Side-chain edits in a minibinder against an addiction module antidote protein

The site on this target, an addiction module antidote protein from Gammaproteobacteria, posed a problem of mixed chemistry. Its helices and loops presented aromatic and aliphatic side chains interspersed with carboxylates and a few lysines, so a binder had to cover nonpolar surface while accommodating charges of both signs. All structures and binding effects reported here were predicted by computation, and none was measured in a laboratory.

Target sequence: MGKTAEFKTSDYLQSEQDRAEYLKVALESNDDKLILLAMREIIDSMGGMSQLSQDTGLARESLYRTLSKKGNPRFDTLIKLLDYIGLEIDFIPKHKKAV

Starting binder, 78 residues: EPLYTIDDIIDVIKEEVGDDVDEDALREELRNIISGPVDFNMVYDPDRETEDYYYVSMLYRENGRFKHATVRAKKVKQ

Backbone model:
């Protein structure tokens, strides 16, 4: 039986460090759709939308819409989701001198 | 776990954007991005679509690192 390709990255998203790296790479793209995809995949690695809804109290149907391809999460929702997945926002200056 | 070859990735892109894709051009584009089979996911960005191209953004894993790329899928002429 043929399957439409959706691969699972959950095997690589088991630690907070791997999740942070994945989301960081998605953010570097400056593509909000790719960022939302990365968020969905991280949430899937943590028990999916049902577990997220249960743990945060956010409505399940709202979470599906918010994190969909056409979603545009409110900032307060984004902060709750980042906290749930064990991440926080940190700001790094664009002109940081690493060398 | 099964990794995606360039031809597998072409199939995934066509399922998302449509069958009117120049596969030879897309294969060449992907050869410039990945060097072998990878674990990947993607989104189609219709806001960037032009007369000649679909645009797809990829997240993939190569040599133990996560990477991203924008892929241009050239349309076939009607």
């Amino acid at each position: 039986m043929g399957k439409t390709a959706e691969f699972k990255t959950s095997d690589y998203l088991q630690s907070e460090q791997d999740r942070a790296e994945y989301l960081k790479v998605a953010l570097e793209s400056n593509d909000d759709k790719l960022i939302l995809l990365a968020m969905r995949e991280i949430i899937d690695s943590m028990g999916g939308m049902s577990q997220l809804s249960q743990d945060t109290g956010l409505a399940r149907e709202s979470l599906y819409r918010t994190l969909s391809k056409k979603g545009n999460p409110r900032f307060d929702t984004l902060i709750k989701l980042l906290d749930y997945i064990g991440l926080e926002i940190d700001f790094i200056p664009k002109h940081k001198k690493a060398v | 776990e099964p990794l995606y070859t360039i031809d597998d990735i072409i199939d995934v892109i066509k399922e998302e954007v449509g069958d009117d894709v120049d596969e030879d051009a897309l294969r060449e584009e992907l050869r410039n991005i990945i060097s072998g089979p990878v674990d990947f996911n993607m989104v189609y960005d219709p806001d960037r679509e032009t007369e000649d191209y679909y645009y797809v953004s990829m997240l993939y894993r190569e040599n133990g690192r996560f990477k991203h790329a924008t892929v241009r899928a050239k349309k076939v002429k009607q």

In the starting model, the binder's three strands lay against the target. Binder N41 and V43, on the first strand, met target L37, while S57 and L59, on the second, met target L34. Binder F66 and H68, on the third, lay along the target helix bearing V25. Every edit was made in the binder, and each mutant was built on and compared with the baseline, meaning the best design up to that point.

1. F40M/F66Y was about level with the baseline by the score. Position 40, on the first strand, exchanged a marginal contact with target F7 for one with T9. On the third strand, tyrosine kept the phenylalanine's packing against target E21, Y22 and V25 but lost Y12. Binder V43 gained contact with target K69, while E16 lost its salt bridge to that lysine and D39 its hydrogen bond to target Y12. Neither edit was kept.

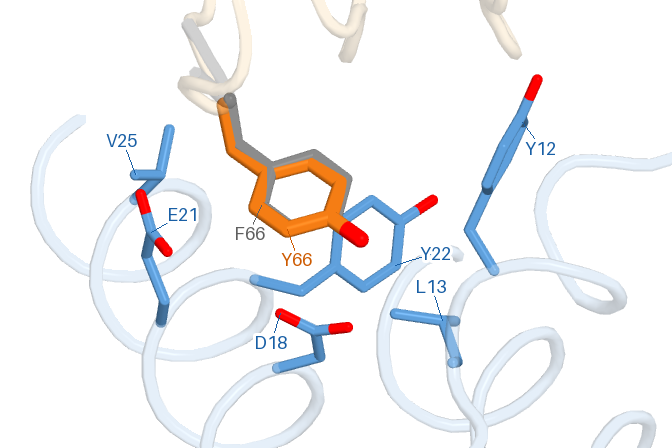
F66Y near target Y12, E21, Y22 and V25, with the old side chain gray, the new one orange and target residues blue. Throughout, dashed lines are the polar contacts of just the one model drawn; the discussion ignores those that don't recur across predictions.

2. H68M was inferior by the score and was discarded. The histidine, on the third strand, had rested on target V25, E28 and S29. Methionine kept V25 and S29 but reached L34 in place of E28, and binder F66 gained target L13. The added nonpolar contacts brought no benefit, possibly because a polar side chain better suited this partly polar stretch of helix.

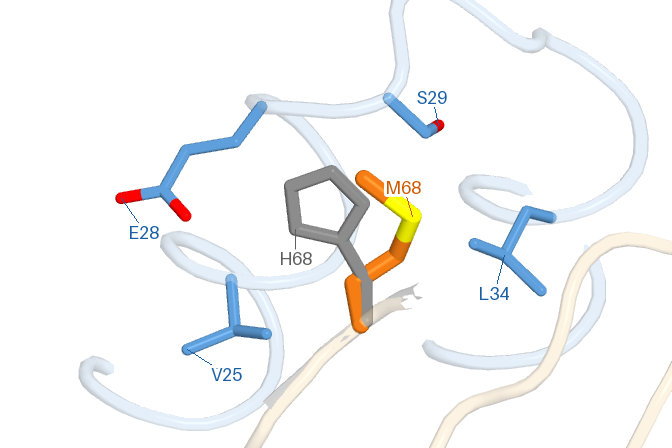
H68M with target V25, E28, S29 and L34.

3. L59F proved far inferior by the score and was rejected. The leucine, on the second strand, had sat in a hydrophobic patch formed by target Y22, V25, A26, L34 and A38. The mutant could not be placed on the target with confidence, so its contacts were unknown. A rigid aromatic ring was probably too bulky for the space.

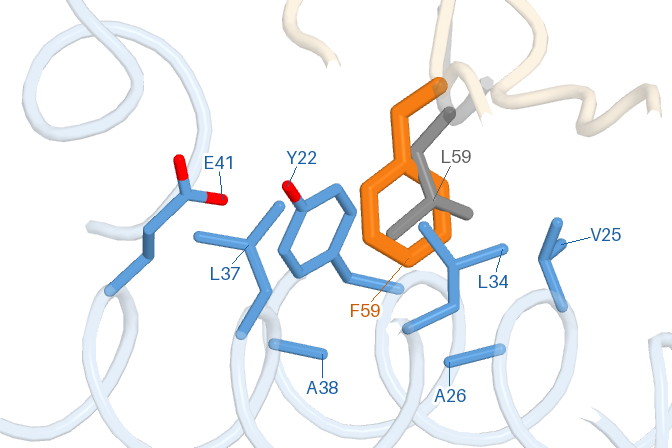
L59F with target Y22, V25, A26, L34 and A38.

4. D39N made no appreciable difference to the score, and the aspartate stayed. This binder loop residue had packed against target F7 and Y12 and hydrogen-bonded to Y12, whereas asparagine only grazed K8 and Y12. Neither the charge nor that hydrogen bond appeared essential.

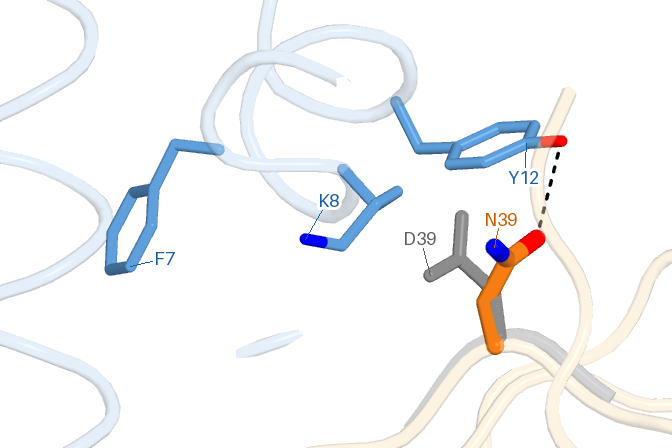
D39N with target F7, K8 and Y12.

5. L59Q was far inferior to the baseline by the score and was dropped. The leucine's packing around target Y22, V25 and L34 gave way to a complex with no reliable predicted arrangement. Glutamine is close to leucine in size, so the likely cause was polarity: burying an amide among nonpolar groups costs it its hydrogen bonds to water.

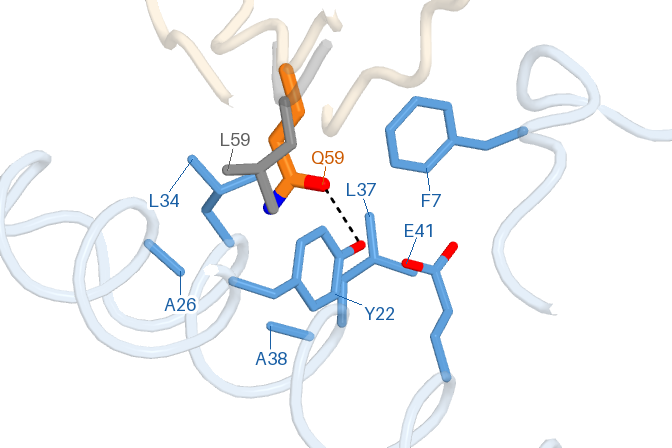
L59Q with target Y22, A26, L34, L37 and A38.

6. D45N was superior by the score and became the baseline. The aspartate, in a binder loop, had formed a salt bridge with target K33 but also lay close to the like charge of target D31. Asparagine hydrogen-bonded to D31 and still packed against K33. Turning a repulsion into a hydrogen bond apparently outweighed the loss of the salt bridge, at almost no change in side-chain size.

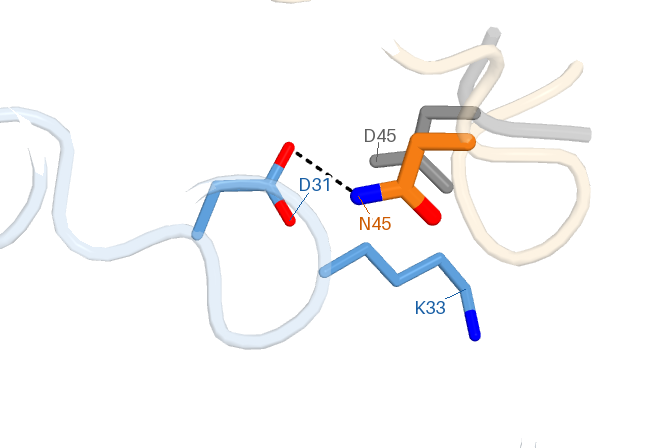
D45N with target D31 and K33.

7. Y4P/L59I was superior by the score, and both edits were carried forward. In the binder's N-terminal loop, tyrosine had only brushed target F7, whereas proline packed against target A5. Isoleucine contacted target Y22, V25, A26 and L34, as leucine had in the baseline, and binder N45 added packing against target D31. Isoleucine preserves leucine's size and nonpolar character, and its β-branching suits a strand, but the gain could not be assigned to either edit alone.

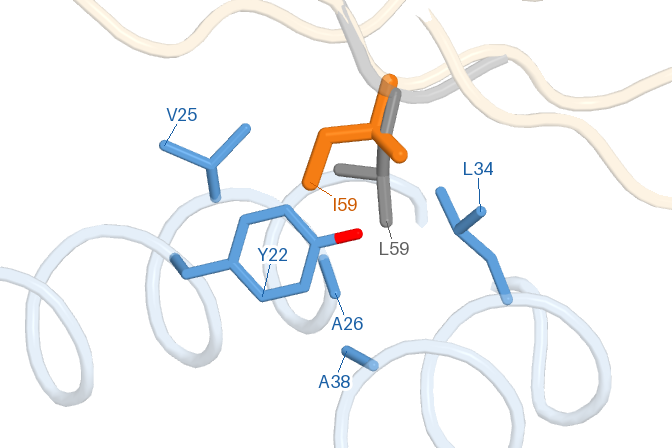
L59I with target Y22, V25, A26, L34 and A38.

8. With S57A, the score was essentially unchanged, and serine was retained. Alanine preserved this second-strand position's packing against target D31 and L34 but could not hydrogen-bond to D31. Binder D47 also came near the like charge of target D32. The hydroxyl seemed dispensable, perhaps because binder N45 offered D31 another partner.

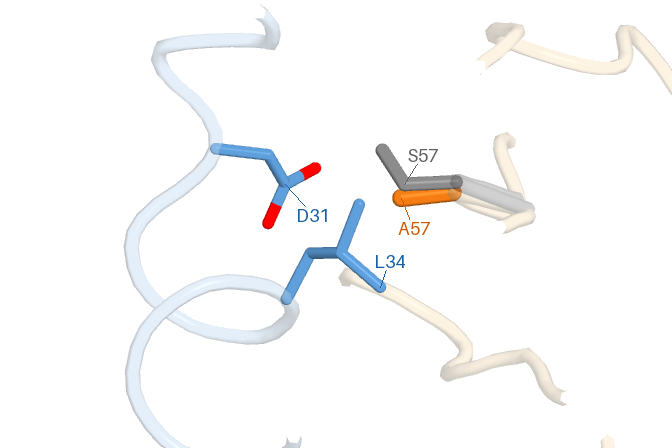
S57A with target D31 and L34.

9. H68T was comparable to the baseline by the score and was not adopted. Threonine made the same contacts as histidine, with target V25, E28 and S29, so the ring was evidently not required. Read alongside H68M, this suggested a preference for a polar residue that kept contact with E28.

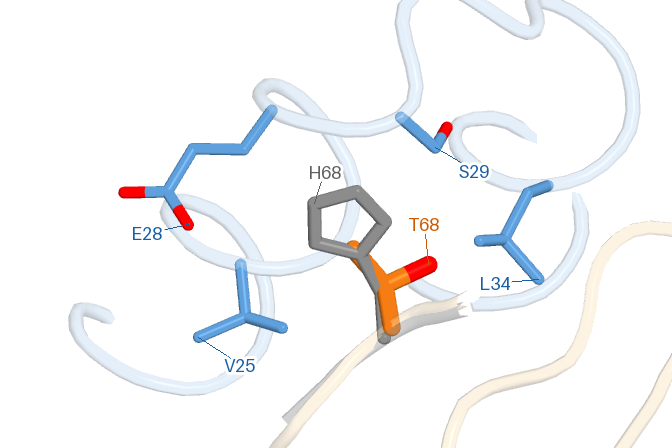
H68T with target V25, E28, S29 and L34.

10. E15Q left the score about where it was and was set aside. The glutamate, on the binder's first helix, had made only glancing contact with target G2, and glutamine did the same with K3. At this fringe of the interface, the charge seemed to matter little.

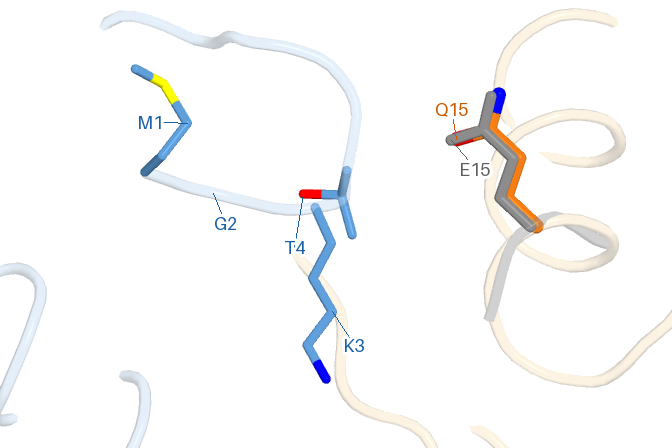
E15Q near target G2 and K3.

11. E15D was on a par with the baseline by the score, so glutamate remained. The shorter aspartate gave up the faint contact with target G2 and made no persistent new one. Together with E15Q, this indicated that the position contributed little to predicted binding.

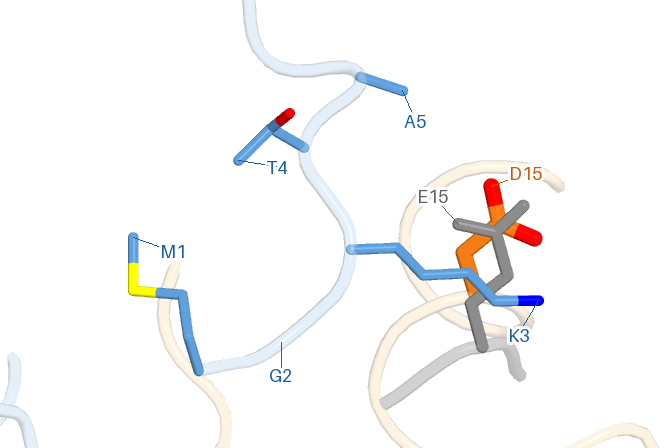
E15D near target M1, G2, K3, T4 and A5.

12. For V12I, the score showed no real change, and the edit was not kept. Valine, also on the binder's first helix, had no lasting contact with the target. Isoleucine, larger by one carbon, reached target F7, but this small addition of nonpolar packing gave no evident advantage.

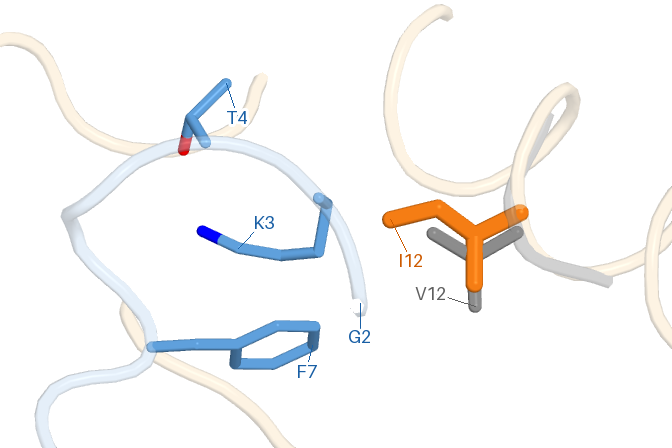
V12I with target F7 and nearby G2, K3 and T4.

13. N41F was inferior by the score and was rejected. The asparagine, on the first strand, had packed against target F7 and L37 and hydrogen-bonded to target E41. Phenylalanine kept only F7, and the binder shifted on the target. Binder F40 gained target T9 and Y22, and M42 gained target L34. However, V43 lost target K33 and L34, and N45 lost its hydrogen bond to target D31. A large ring with no polar group to offer E41 probably disturbed the seating of the strand.

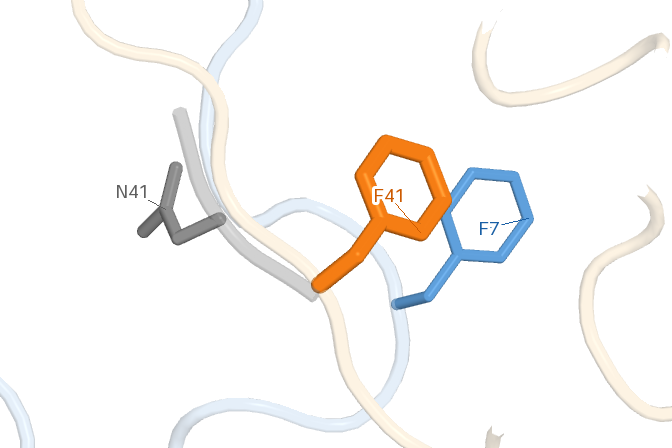
N41F with target F7, the old binder laid onto the new pose.

14. By the score, D39P/R61G was far inferior, and both edits were discarded. Binder D39 had contacted target F7 and Y12, and R61, on the second strand, had packed against Y12. The mutant yielded no trustworthy docked structure. Glycine removes the side chain and tends to destabilize strands, while proline restricts a loop's backbone, so this mutant alone could not show which edit was responsible.

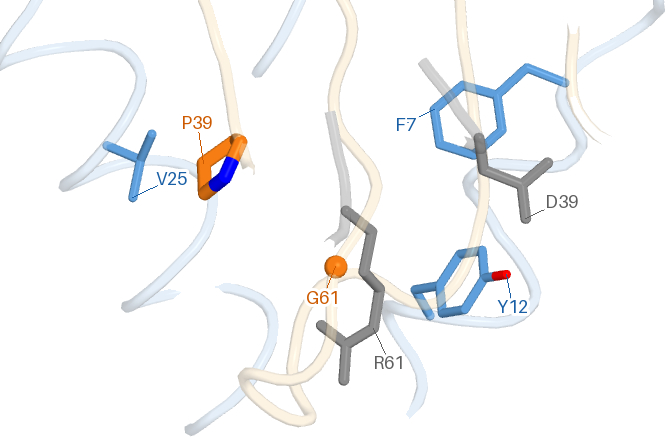
D39P/R61G with target F7, Y12 and V25, the mutant laid onto the baseline's pose.

15. R65W roughly matched the baseline by the score and was not carried forward. The arginine, on the third strand, had formed a salt bridge with target E21, which tryptophan scarcely reached. The backbone hydrogen bond from binder F66 to E21 also disappeared. These polar contacts may have been worth little because they competed with water.

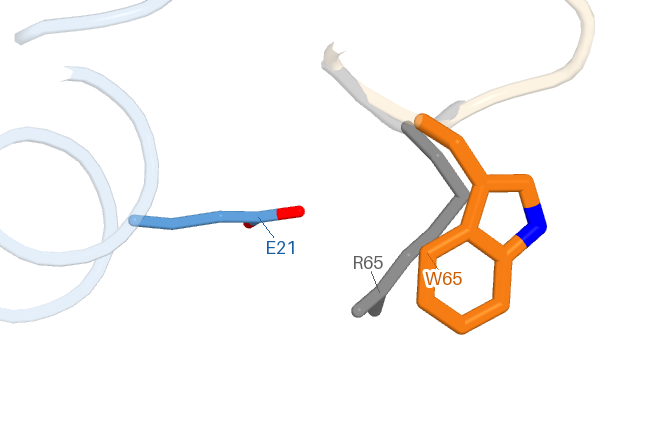
R65W with target E21.

16. D39P/N41H was neither superior nor inferior by the score, and the baseline stood. Proline kept the packing against target F7 and Y12 without the hydrogen bond. Histidine lost asparagine's hydrogen bond to target E41, but packed against E6, L37 and E41 and hydrogen-bonded to Y22 and the backbone of F7. Binder D47 lost its salt bridge to target K33. Position 41 thus seemed to accept a ring that could hydrogen-bond. The tolerance of proline here also pointed to R61G as the likelier problem in mutant 14, although histidine could have compensated.

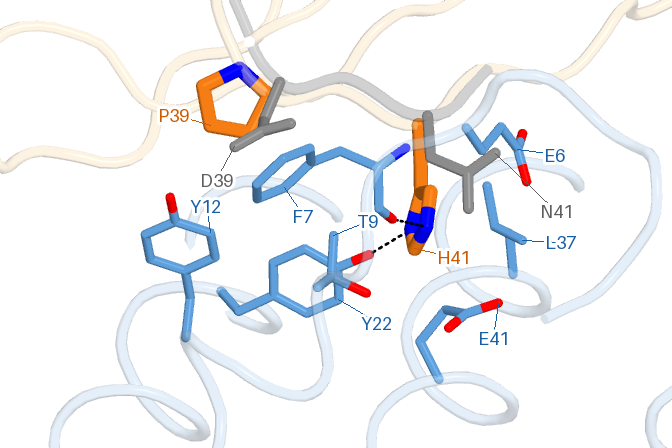
D39P/N41H with target E6, F7, Y12, Y22, L37 and E41.

17. I59T/R61K came out far inferior by the score and was dropped. Threonine kept target Y22 and L34 but lost V25 and A26. Lysine packed against target Y12 as arginine had, and binder F40 gained target A5. A smaller, more polar residue in the hydrophobic patch was the more plausible cause, in line with L59Q, but a contribution from R61K could not be excluded.

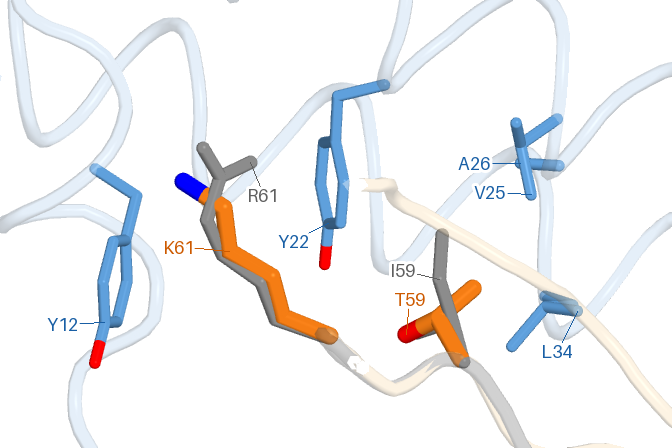
I59T/R61K with target Y12, Y22, V25, A26 and L34.

18. R72Y was superior by the score and entered the baseline. Neither arginine nor tyrosine at this third-strand position made a sustained contact with the target, so the contacts did not explain the gain. Tyrosine is common in β-strands and may have supported the binder's own sheet.

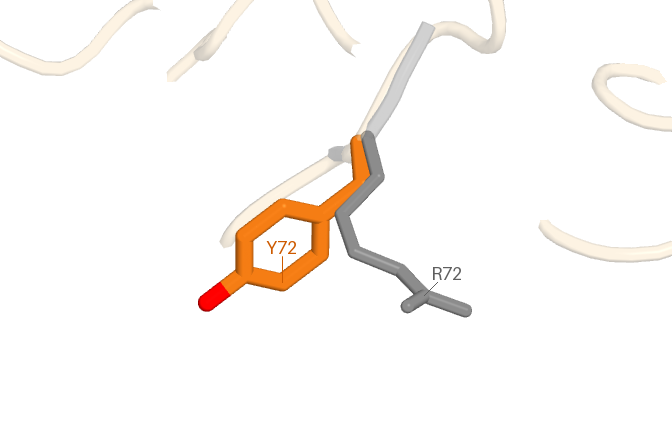
R72Y, with no target residue close enough to be drawn.

19. M42L/E49D had no clear effect on the score, and neither edit was retained. On the first strand, leucine skimmed target L37 just as methionine had. At loop position 49, neither acid held a contact with the target. Both edits conserved the chemistry of residues that contributed little to the interface.

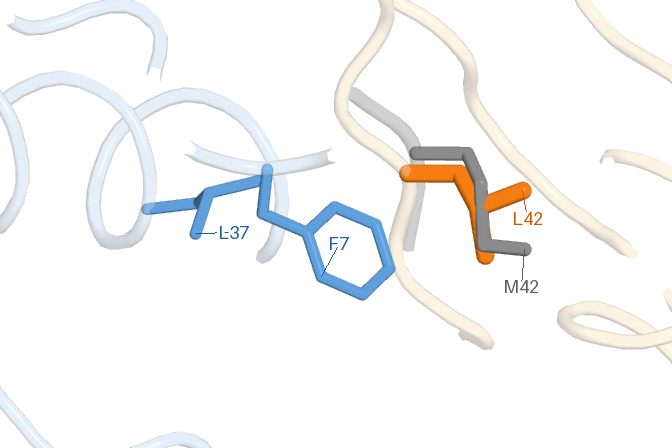
M42L with target F7 and L37.

The best design overall was mutant 18, which carried Y4P/D45N/L59I/R72Y. It was far superior to the starting design by the score, and its interface was predicted with confidence.

Final binder: EPLPTIDDIIDVIKEEVGDDVDEDALREELRNIISGPVDFNMVYNPDRETEDYYYVSMIYRENGRFKHATVYAKKVKQ

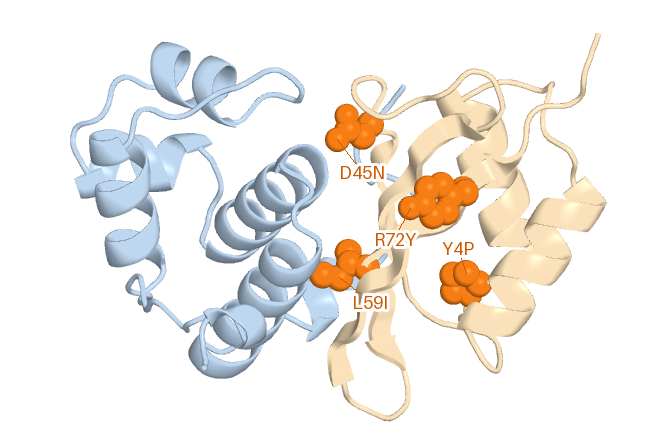
The whole final complex, with the target pale blue, the binder pale orange and the side chains that differ from the start shown as orange spheres.

The predictions favored a binder anchored by a medium-sized aliphatic residue, isoleucine or leucine, at position 59, against target Y22, V25, A26 and L34. Every mutant with an aromatic or polar residue there was far inferior. Binder V43 and F66 extended the nonpolar packing, onto target L34 and onto Y22 and V25, respectively. Binder R61 covered target Y12 and appeared worth keeping, though it was never edited alone.

Around this core, the models favored polar side chains matched to their neighbors. Position 45 did better with a neutral amide, able to hydrogen-bond to target D31, than with an acid. Position 41, near target E41, accepted asparagine or, alongside D39P, histidine, but fared worse with phenylalanine. Position 68, near target E28, accepted histidine or threonine but fared worse with methionine. Individual polar contacts from binder positions 39, 57 and 65 could be lost at little predicted cost. The predictions argued chiefly against excess bulk or polarity at position 59, a carboxylate beside target D31, and nonpolar replacements at positions 41 and 68.